The nanobody covered a surface of a DC1 domain-containing protein from Brassicaceae made up of a short helix, the loop following it, and a long loop near the C-terminal end of the sequence shown. Acidic side chains lay among nonpolar ones across this patch. All structures and binding outcomes here were computer predictions, not measurements.

Target: MRDEVRSIPSQTSPPVDVECLNTHEHQLHLVPRLIDFTCNACGTQGNRNPYFCLPCNFMIHRECIDLPRVININRHDHLISYTPRLGHGEWKCRVFRKKVEGFYGAYSCSKCATFAVHARCATRTGVWDMVEREGTPEEEEIVP

Starting nanobody: EVQLVESGGGLVQAGGSLRLSCVASGITIEDHLLAWYRQPPGNERDWVATIYLERTGYADSVKGRFTVSRDNAKNTLYLQMNSLEPEDTATYYCWDRRHRIWGQGTLVTVSS

Folding the sequences together gives this model.
Amino acid sequence: MRDEVRSIPSQTSPPVDVECLNTHEHQLHLVPRLIDFTCNACGTQGNRNPYFCLPCNFMIHRECIDLPRVININRHDHLISYTPRLGHGEWKCRVFRKKVEGFYGAYSCSKCATFAVHARCATRTGVWDMVEREGTPEEEEIVP
Amino acid sequence: EVQLVESGGGLVQAGGSLRLSCVASGITIEDHLLAWYRQPPGNERDWVATIYLERTGYADSVKGRFTVSRDNAKNTLYLQMNSLEPEDTATYYCWDRRHRIWGQGTLVTVSS
């Protein structure tokens, strides 16, 4: 069958398939429905339109697809990086001052073992300077 | 193929305005983290502005003068530059975080 939808601009429609390499190695698919879920990328509730990997039962918010990997925030002296899982421990968000669940993604510091920030708190307006420290052109490595 | 193409650069007098465009092809950019960078002649590439969902951020040197925006219907990122200064002279690049790709750049020259 070579019947195909004529070129309809879908500029107002969210993408149906995305890759989110920081949090999940498989392609995610949009579920355009009202569905209650806990976002695997940030640990907060969602109620609609998750991006989903069915084999892995992995769901994220649309707004969590492009969570930056390495950032600087005005609440910490070192760069912090996204980790998909903090692991065991008692974690307290340095921005929100509430518990950070170790099962979900968060920002941590390689130099400060107890530092943790919720993914949504670390990327909030007024906290993050809006510059991702990796994926920018200023750090071309020259290895002799 | 995914491409970003900047346009709108040129020669402008100090105090003038320009609007840069970055047209994306091969992708829809609606919810991407997008940024403008600039490289002054003989210098390193500097961050200018970022747009991510409804959030925006600006370098201190351009805050209040530059505005980043996007038009999802046109799949285009914009940089409105007002009150231009000679120090704004640079090649301006757009960047798409999701695909980690750069445009080829558009030159802005601000004469005193």

Residues were numbered sequentially along each chain, without an antibody numbering scheme. At the start, the binder's CDR loops gathered around target Arg62 to Leu67 and Thr123 to Gly135, while its framework lay against target Met130, Val131, Thr136 and Pro137. Each candidate carried swaps in the binder and was compared with the current lead, initially this starting design.

## Candidate 1: positions 98 and 100

Arg98Tyr and Arg100Ser, both in CDR3, were predicted to impair binding severely. Arg98 had rested on target Ile65 and Asp66 and formed a salt bridge with the latter, while Arg100 only grazed target Glu134 and Gly135. No reliable pose emerged. Removing two positive charges beside acidic residues was a plausible cause, though the pair could not be separated.

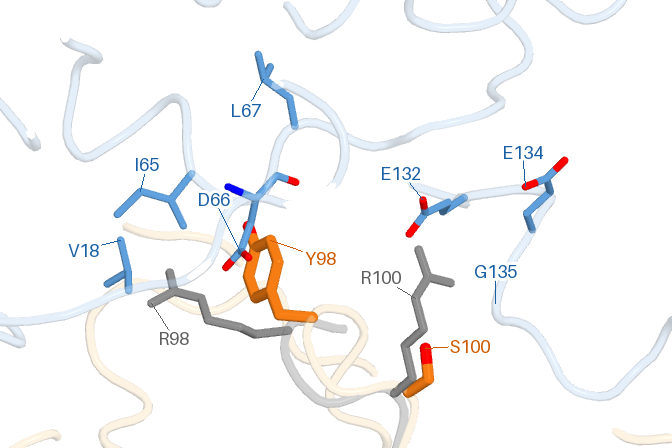
Arg98Tyr and Arg100Ser on the earlier pose near target Ile65, Asp66, Glu134 and Gly135, with old side chains gray, new ones orange and target residues blue. The close-ups each come from a single predicted structure, whose polar contacts are dashed; the text follows the consensus of the predictions, so the two can differ.

## Candidate 2: position 32

His32Gln in CDR1 brought a large predicted loss. His32 had only brushed target Asp66, yet the variant could not be placed with confidence. So faint a contact did not explain the result; the histidine may have supported the loop's shape.

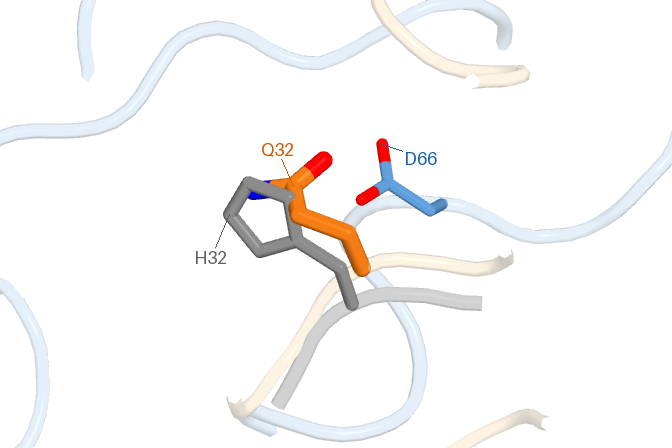
His32Gln beside target Asp66.

## Candidate 3: position 33

Leu33Met in CDR1 was predicted to improve binding. Leu33 had hydrogen-bonded to target Asp66 through its backbone and leaned on target Trp128. In a shifted pose, methionine kept both contacts and also packed against Asp66. Its longer, unbranched side chain probably fitted this space more easily. This candidate became the current lead.

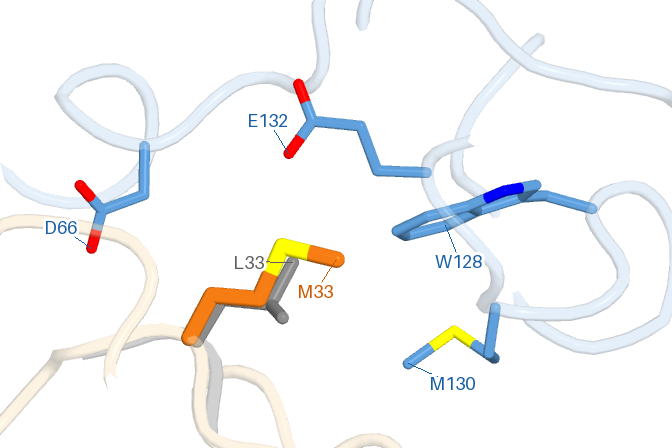
Leu33Met among target Asp66, Trp128, Met130 and Glu132.

## Candidate 4: positions 28 and 57

With Thr28Asn in CDR1 and Gly57Arg in CDR2, predicted affinity decreased. The old residues had hardly reached target Gln11 and Met130, respectively. Asn28 now hydrogen-bonded to the backbone of target Ser13 and lay on Pro15, while Arg57 bonded to the backbone of target Asp129 and packed on it and Met130.

However, the pose shifted. Binder Met33 and Thr50 lost their hydrogen bonds to target Asp66 and Met130, and binder Trp47 left Met130. The new contacts apparently did not repay these losses, and both swaps were dropped.

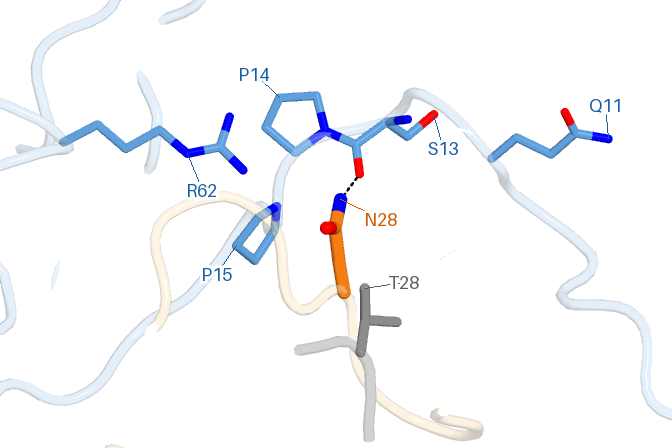
Thr28Asn near target Gln11, Ser13 and Pro15.

## Candidate 5: positions 28 and 55

Thr28Val with Arg55Trp in CDR2 was expected to hurt badly. Val28 made no lasting contact. Arg55 had hydrogen-bonded to target Thr123 and lain along Met130, whereas Trp55 sat on target Val31 and Phe52 in a different pose altogether. Losing the arginine's long polar reach may have released the original site, although its swap was not tested alone.

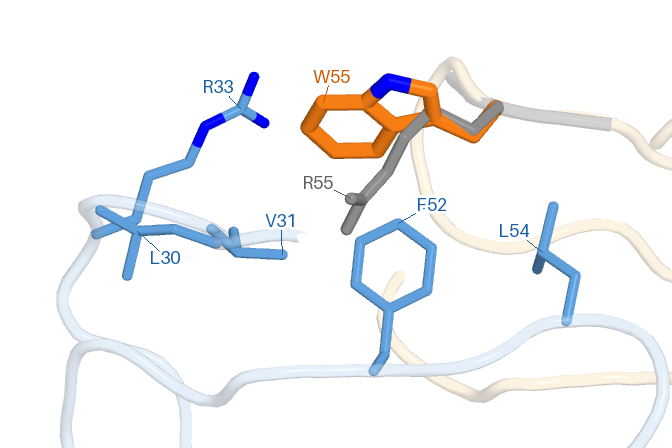
Arg55Trp near target Val31 and Phe52, with the old binder laid onto the new pose.

## Candidate 6: positions 33 and 52

Met33Pro and Tyr52Phe in CDR2 were predicted to be strongly deleterious, leaving no dependable pose. Proline lacks the backbone NH that could bond to target Asp66, and phenylalanine lacks the hydroxyl available to bond to the backbone of target Glu63. Either loss could have mattered.

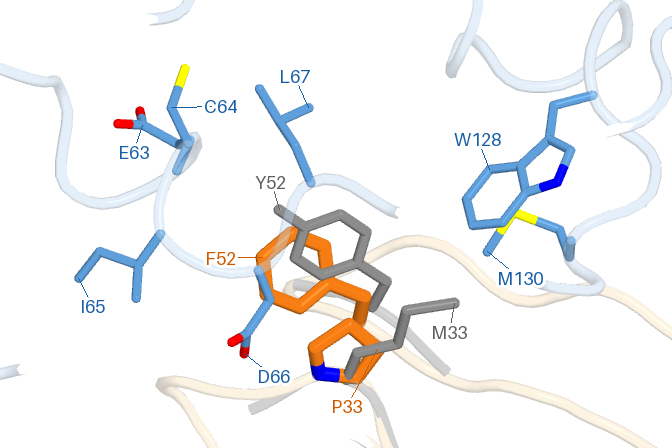
Met33Pro and Tyr52Phe on the earlier pose, near target Glu63, Asp66 and Trp128.

## Candidate 7: positions 30 and 57

Glu30Thr in CDR1 and Gly57Asn gave a predicted gain. Glu30 had made no stable contact, and Thr30 just reached target Gln11 and Arg62. Asn57 hydrogen-bonded to the backbone of target Asp129 and packed on Met130. Binder Arg55 gained a hydrogen bond to target Thr125, while binder Trp47 left Met130.

Arg57 had made similar contacts in candidate 4, but this time the bonds from binder Met33 and Thr50 survived. The smaller asparagine may have been easier to accommodate, though neither swap was isolated. Both entered the current lead.

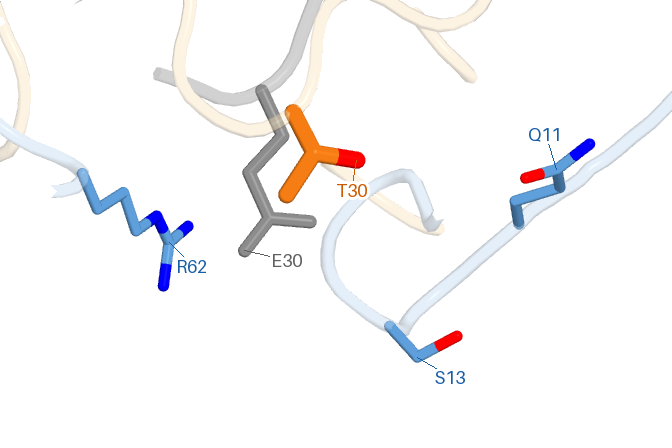
Glu30Thr near target Gln11, Ser13 and Arg62.

## Candidate 8: position 98

Predicted affinity fell sharply with Arg98Trp, and no convincing pose was found. Tryptophan offered ample surface for target Ile65 but no charge for Asp66, suggesting that bulk could not replace the salt bridge.

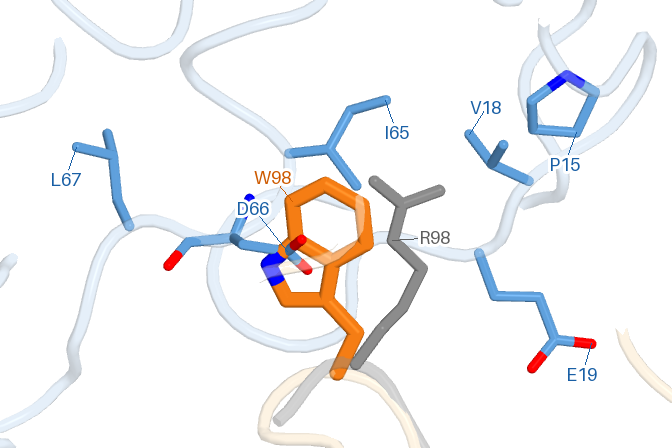
Arg98Trp on the earlier pose, beside target Ile65 and Asp66.

## Candidate 9: positions 31 and 52

Asp31Asn in CDR1, combined with Tyr52Phe, was predicted to impair binding greatly. The pair removed the charge that bridged to target Arg62 and the hydroxyl facing the backbone of target Glu63. Despite the similar shapes of old and new residues, the pose became uncertain. Tyr52Phe had now appeared in two large predicted losses, but never alone.

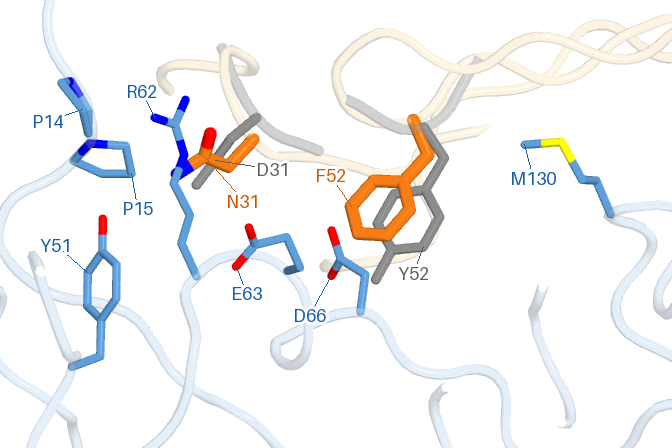
Asp31Asn and Tyr52Phe on the earlier pose, near target Arg62, Glu63 and Asp66.

## Candidate 10: position 98

Arg98Asn produced a large predicted loss, again without a trustworthy pose. A small polar residue served no better than the aromatic ones. All the replacements were neutral, which pointed to a need for arginine's charge and reach at target Asp66.

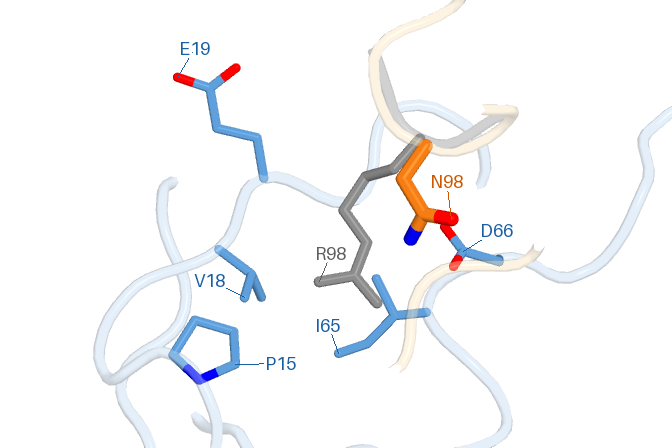
Arg98Asn on the earlier pose, beside target Ile65 and Asp66.

## Candidate 11: position 97

Arg97Asn in CDR3 was expected to help. Arg97 had packed on target Asp66 and Glu132, bonded to the backbone of Leu67 and formed a salt bridge with Glu132. Asparagine retained only the packing on Glu132.

The gains lay in the framework: binder Tyr37 met target Thr136, binder Arg45 met Pro137, and the backbone of binder Trp47 bonded to Glu138. The shorter side chain may have let the framework settle onto this loop. The swap joined the current lead.

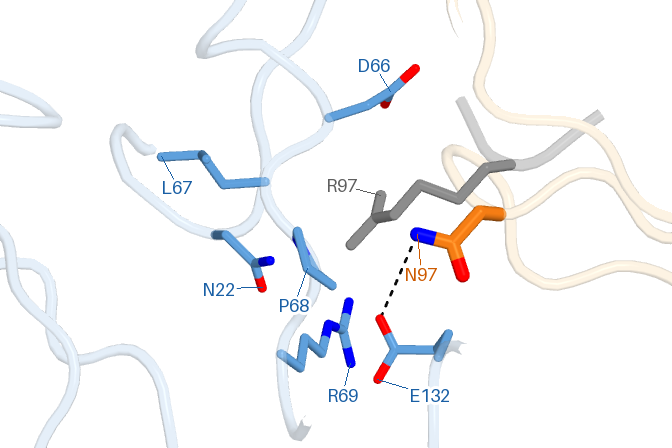
Arg97Asn among target Asp66, Leu67, Arg69 and Glu132.

## Candidate 12: position 33

Met33Tyr was predicted to be roughly neutral. Tyrosine preserved methionine's contacts and added packing and hydrogen bonds to the backbone at target Met130 and Glu132. Why these brought no advantage was unclear, and Met33 stayed.

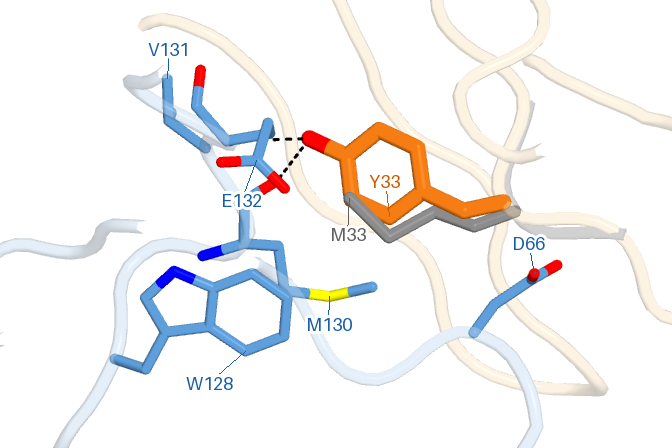
Met33Tyr among target Asp66, Trp128, Met130 and Glu132.

## Candidate 13: position 33

Met33Arg lowered predicted affinity. Arginine kept the contacts with target Asp66 and Trp128, reached Pro68 and formed a salt bridge with Glu132, while binder Arg100 gained one with target Glu134. But binder Tyr37 and Arg45 lost their packing on the target's Thr136–Pro137 stretch. As with Arg97, an arginine here bridging to Glu132 seemed to come at the framework's expense.

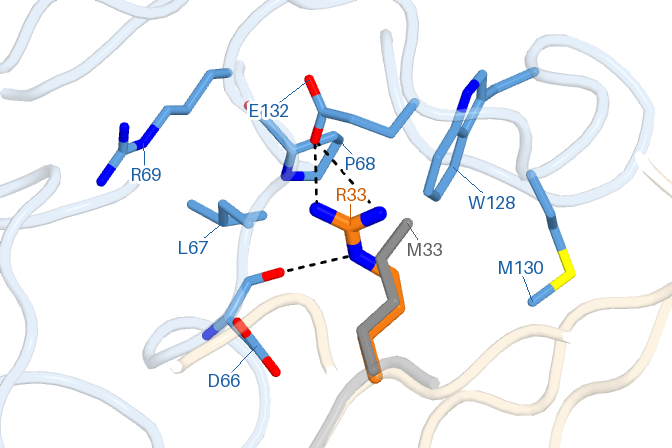
Met33Arg near target Asp66, Pro68, Trp128 and Glu132.

## Candidate 14: positions 55 and 100

Arg55Phe and Arg100Ser were predicted to be highly deleterious, with no reliable pose. Arg55 had bonded to the backbone of target Thr123. Arg100, despite lying close to the like-charged target Arg69, now bridged to Glu132 and bonded to the backbone of Glu134. Neither replacement could reproduce these long polar contacts, so either might have been responsible.

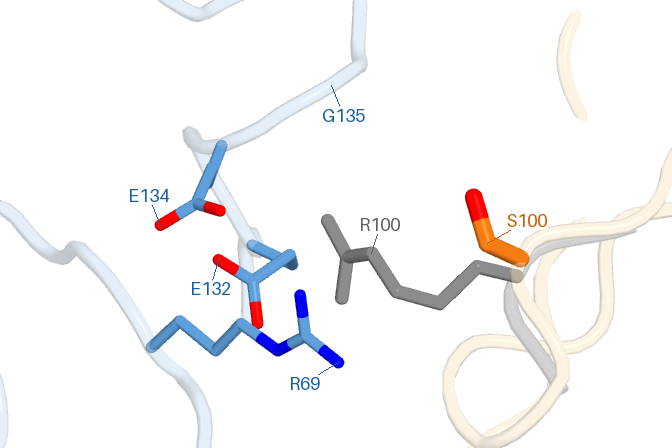
Arg100Ser on the earlier pose, near target Arg69, Glu132 and Glu134.

## Candidate 15: positions 32 and 56

His32Tyr with Thr56Ile in CDR2 was expected to hurt substantially. Tyr32 packed on target Ile65 and Asp66, while Ile56, like threonine, only skimmed target Met130. Binder Met33 traded packing on target Asp66 for Pro68, binder Tyr37 left Pro137, and binder Trp47 lost its bond to Glu138. Despite some new contacts elsewhere, the binder appeared less well seated, and the swaps were discarded.

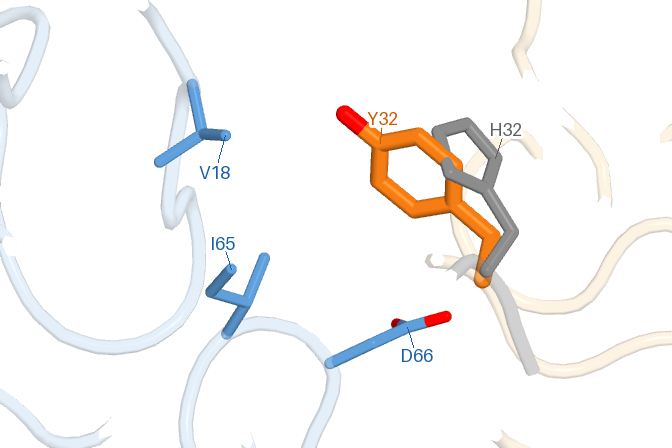
His32Tyr near target Val18, Ile65 and Asp66.

## What the predictions favored

Candidate 11 was the best design, carrying Glu30Thr, Leu33Met, Gly57Asn and Arg97Asn. Its interface was modelled with confidence, and its predicted binding was far better than at the start.

Final nanobody: EVQLVESGGGLVQAGGSLRLSCVASGITITDHMLAWYRQPPGNERDWVATIYLERTNYADSVKGRFTVSRDNAKNTLYLQMNSLEPEDTATYYCWDNRHRIWGQGTLVTVSS

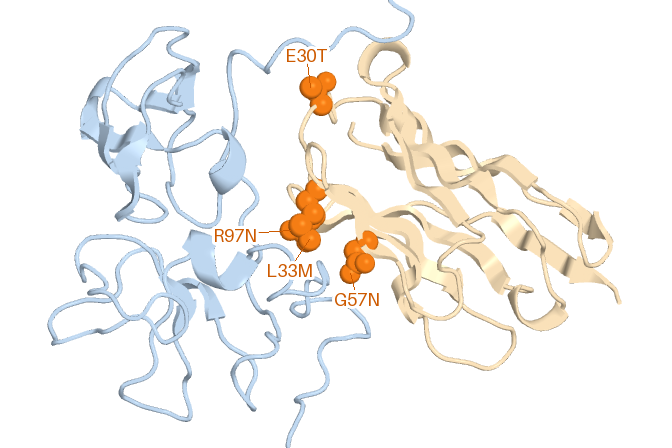
The final complex, with the target pale blue, the binder pale orange and side chains differing from the start as orange spheres.

Around the target's helix, the predictions favored binder Arg98 against Asp66, an uncharged methionine or tyrosine at binder position 33 against Asp66 and Trp128, and retention of binder His32. On the long target loop, they favored a compact binder Asn97 and framework contact from Tyr37, Arg45, Trp47 and Trp102 along target Thr136 to Glu138.

Evidence from paired swaps, less certain, supported the binder's acidic Asp31 for target Arg62, its Tyr52 hydroxyl for Glu63, its Arg55 for Thr123, its Arg100 for Glu132, and small polar residues at binder positions 30 and 57. The changes to avoid were neutral replacements at binder position 98, arginine at 33, probably aromatics at 55, and added contacts that cost the framework its hold.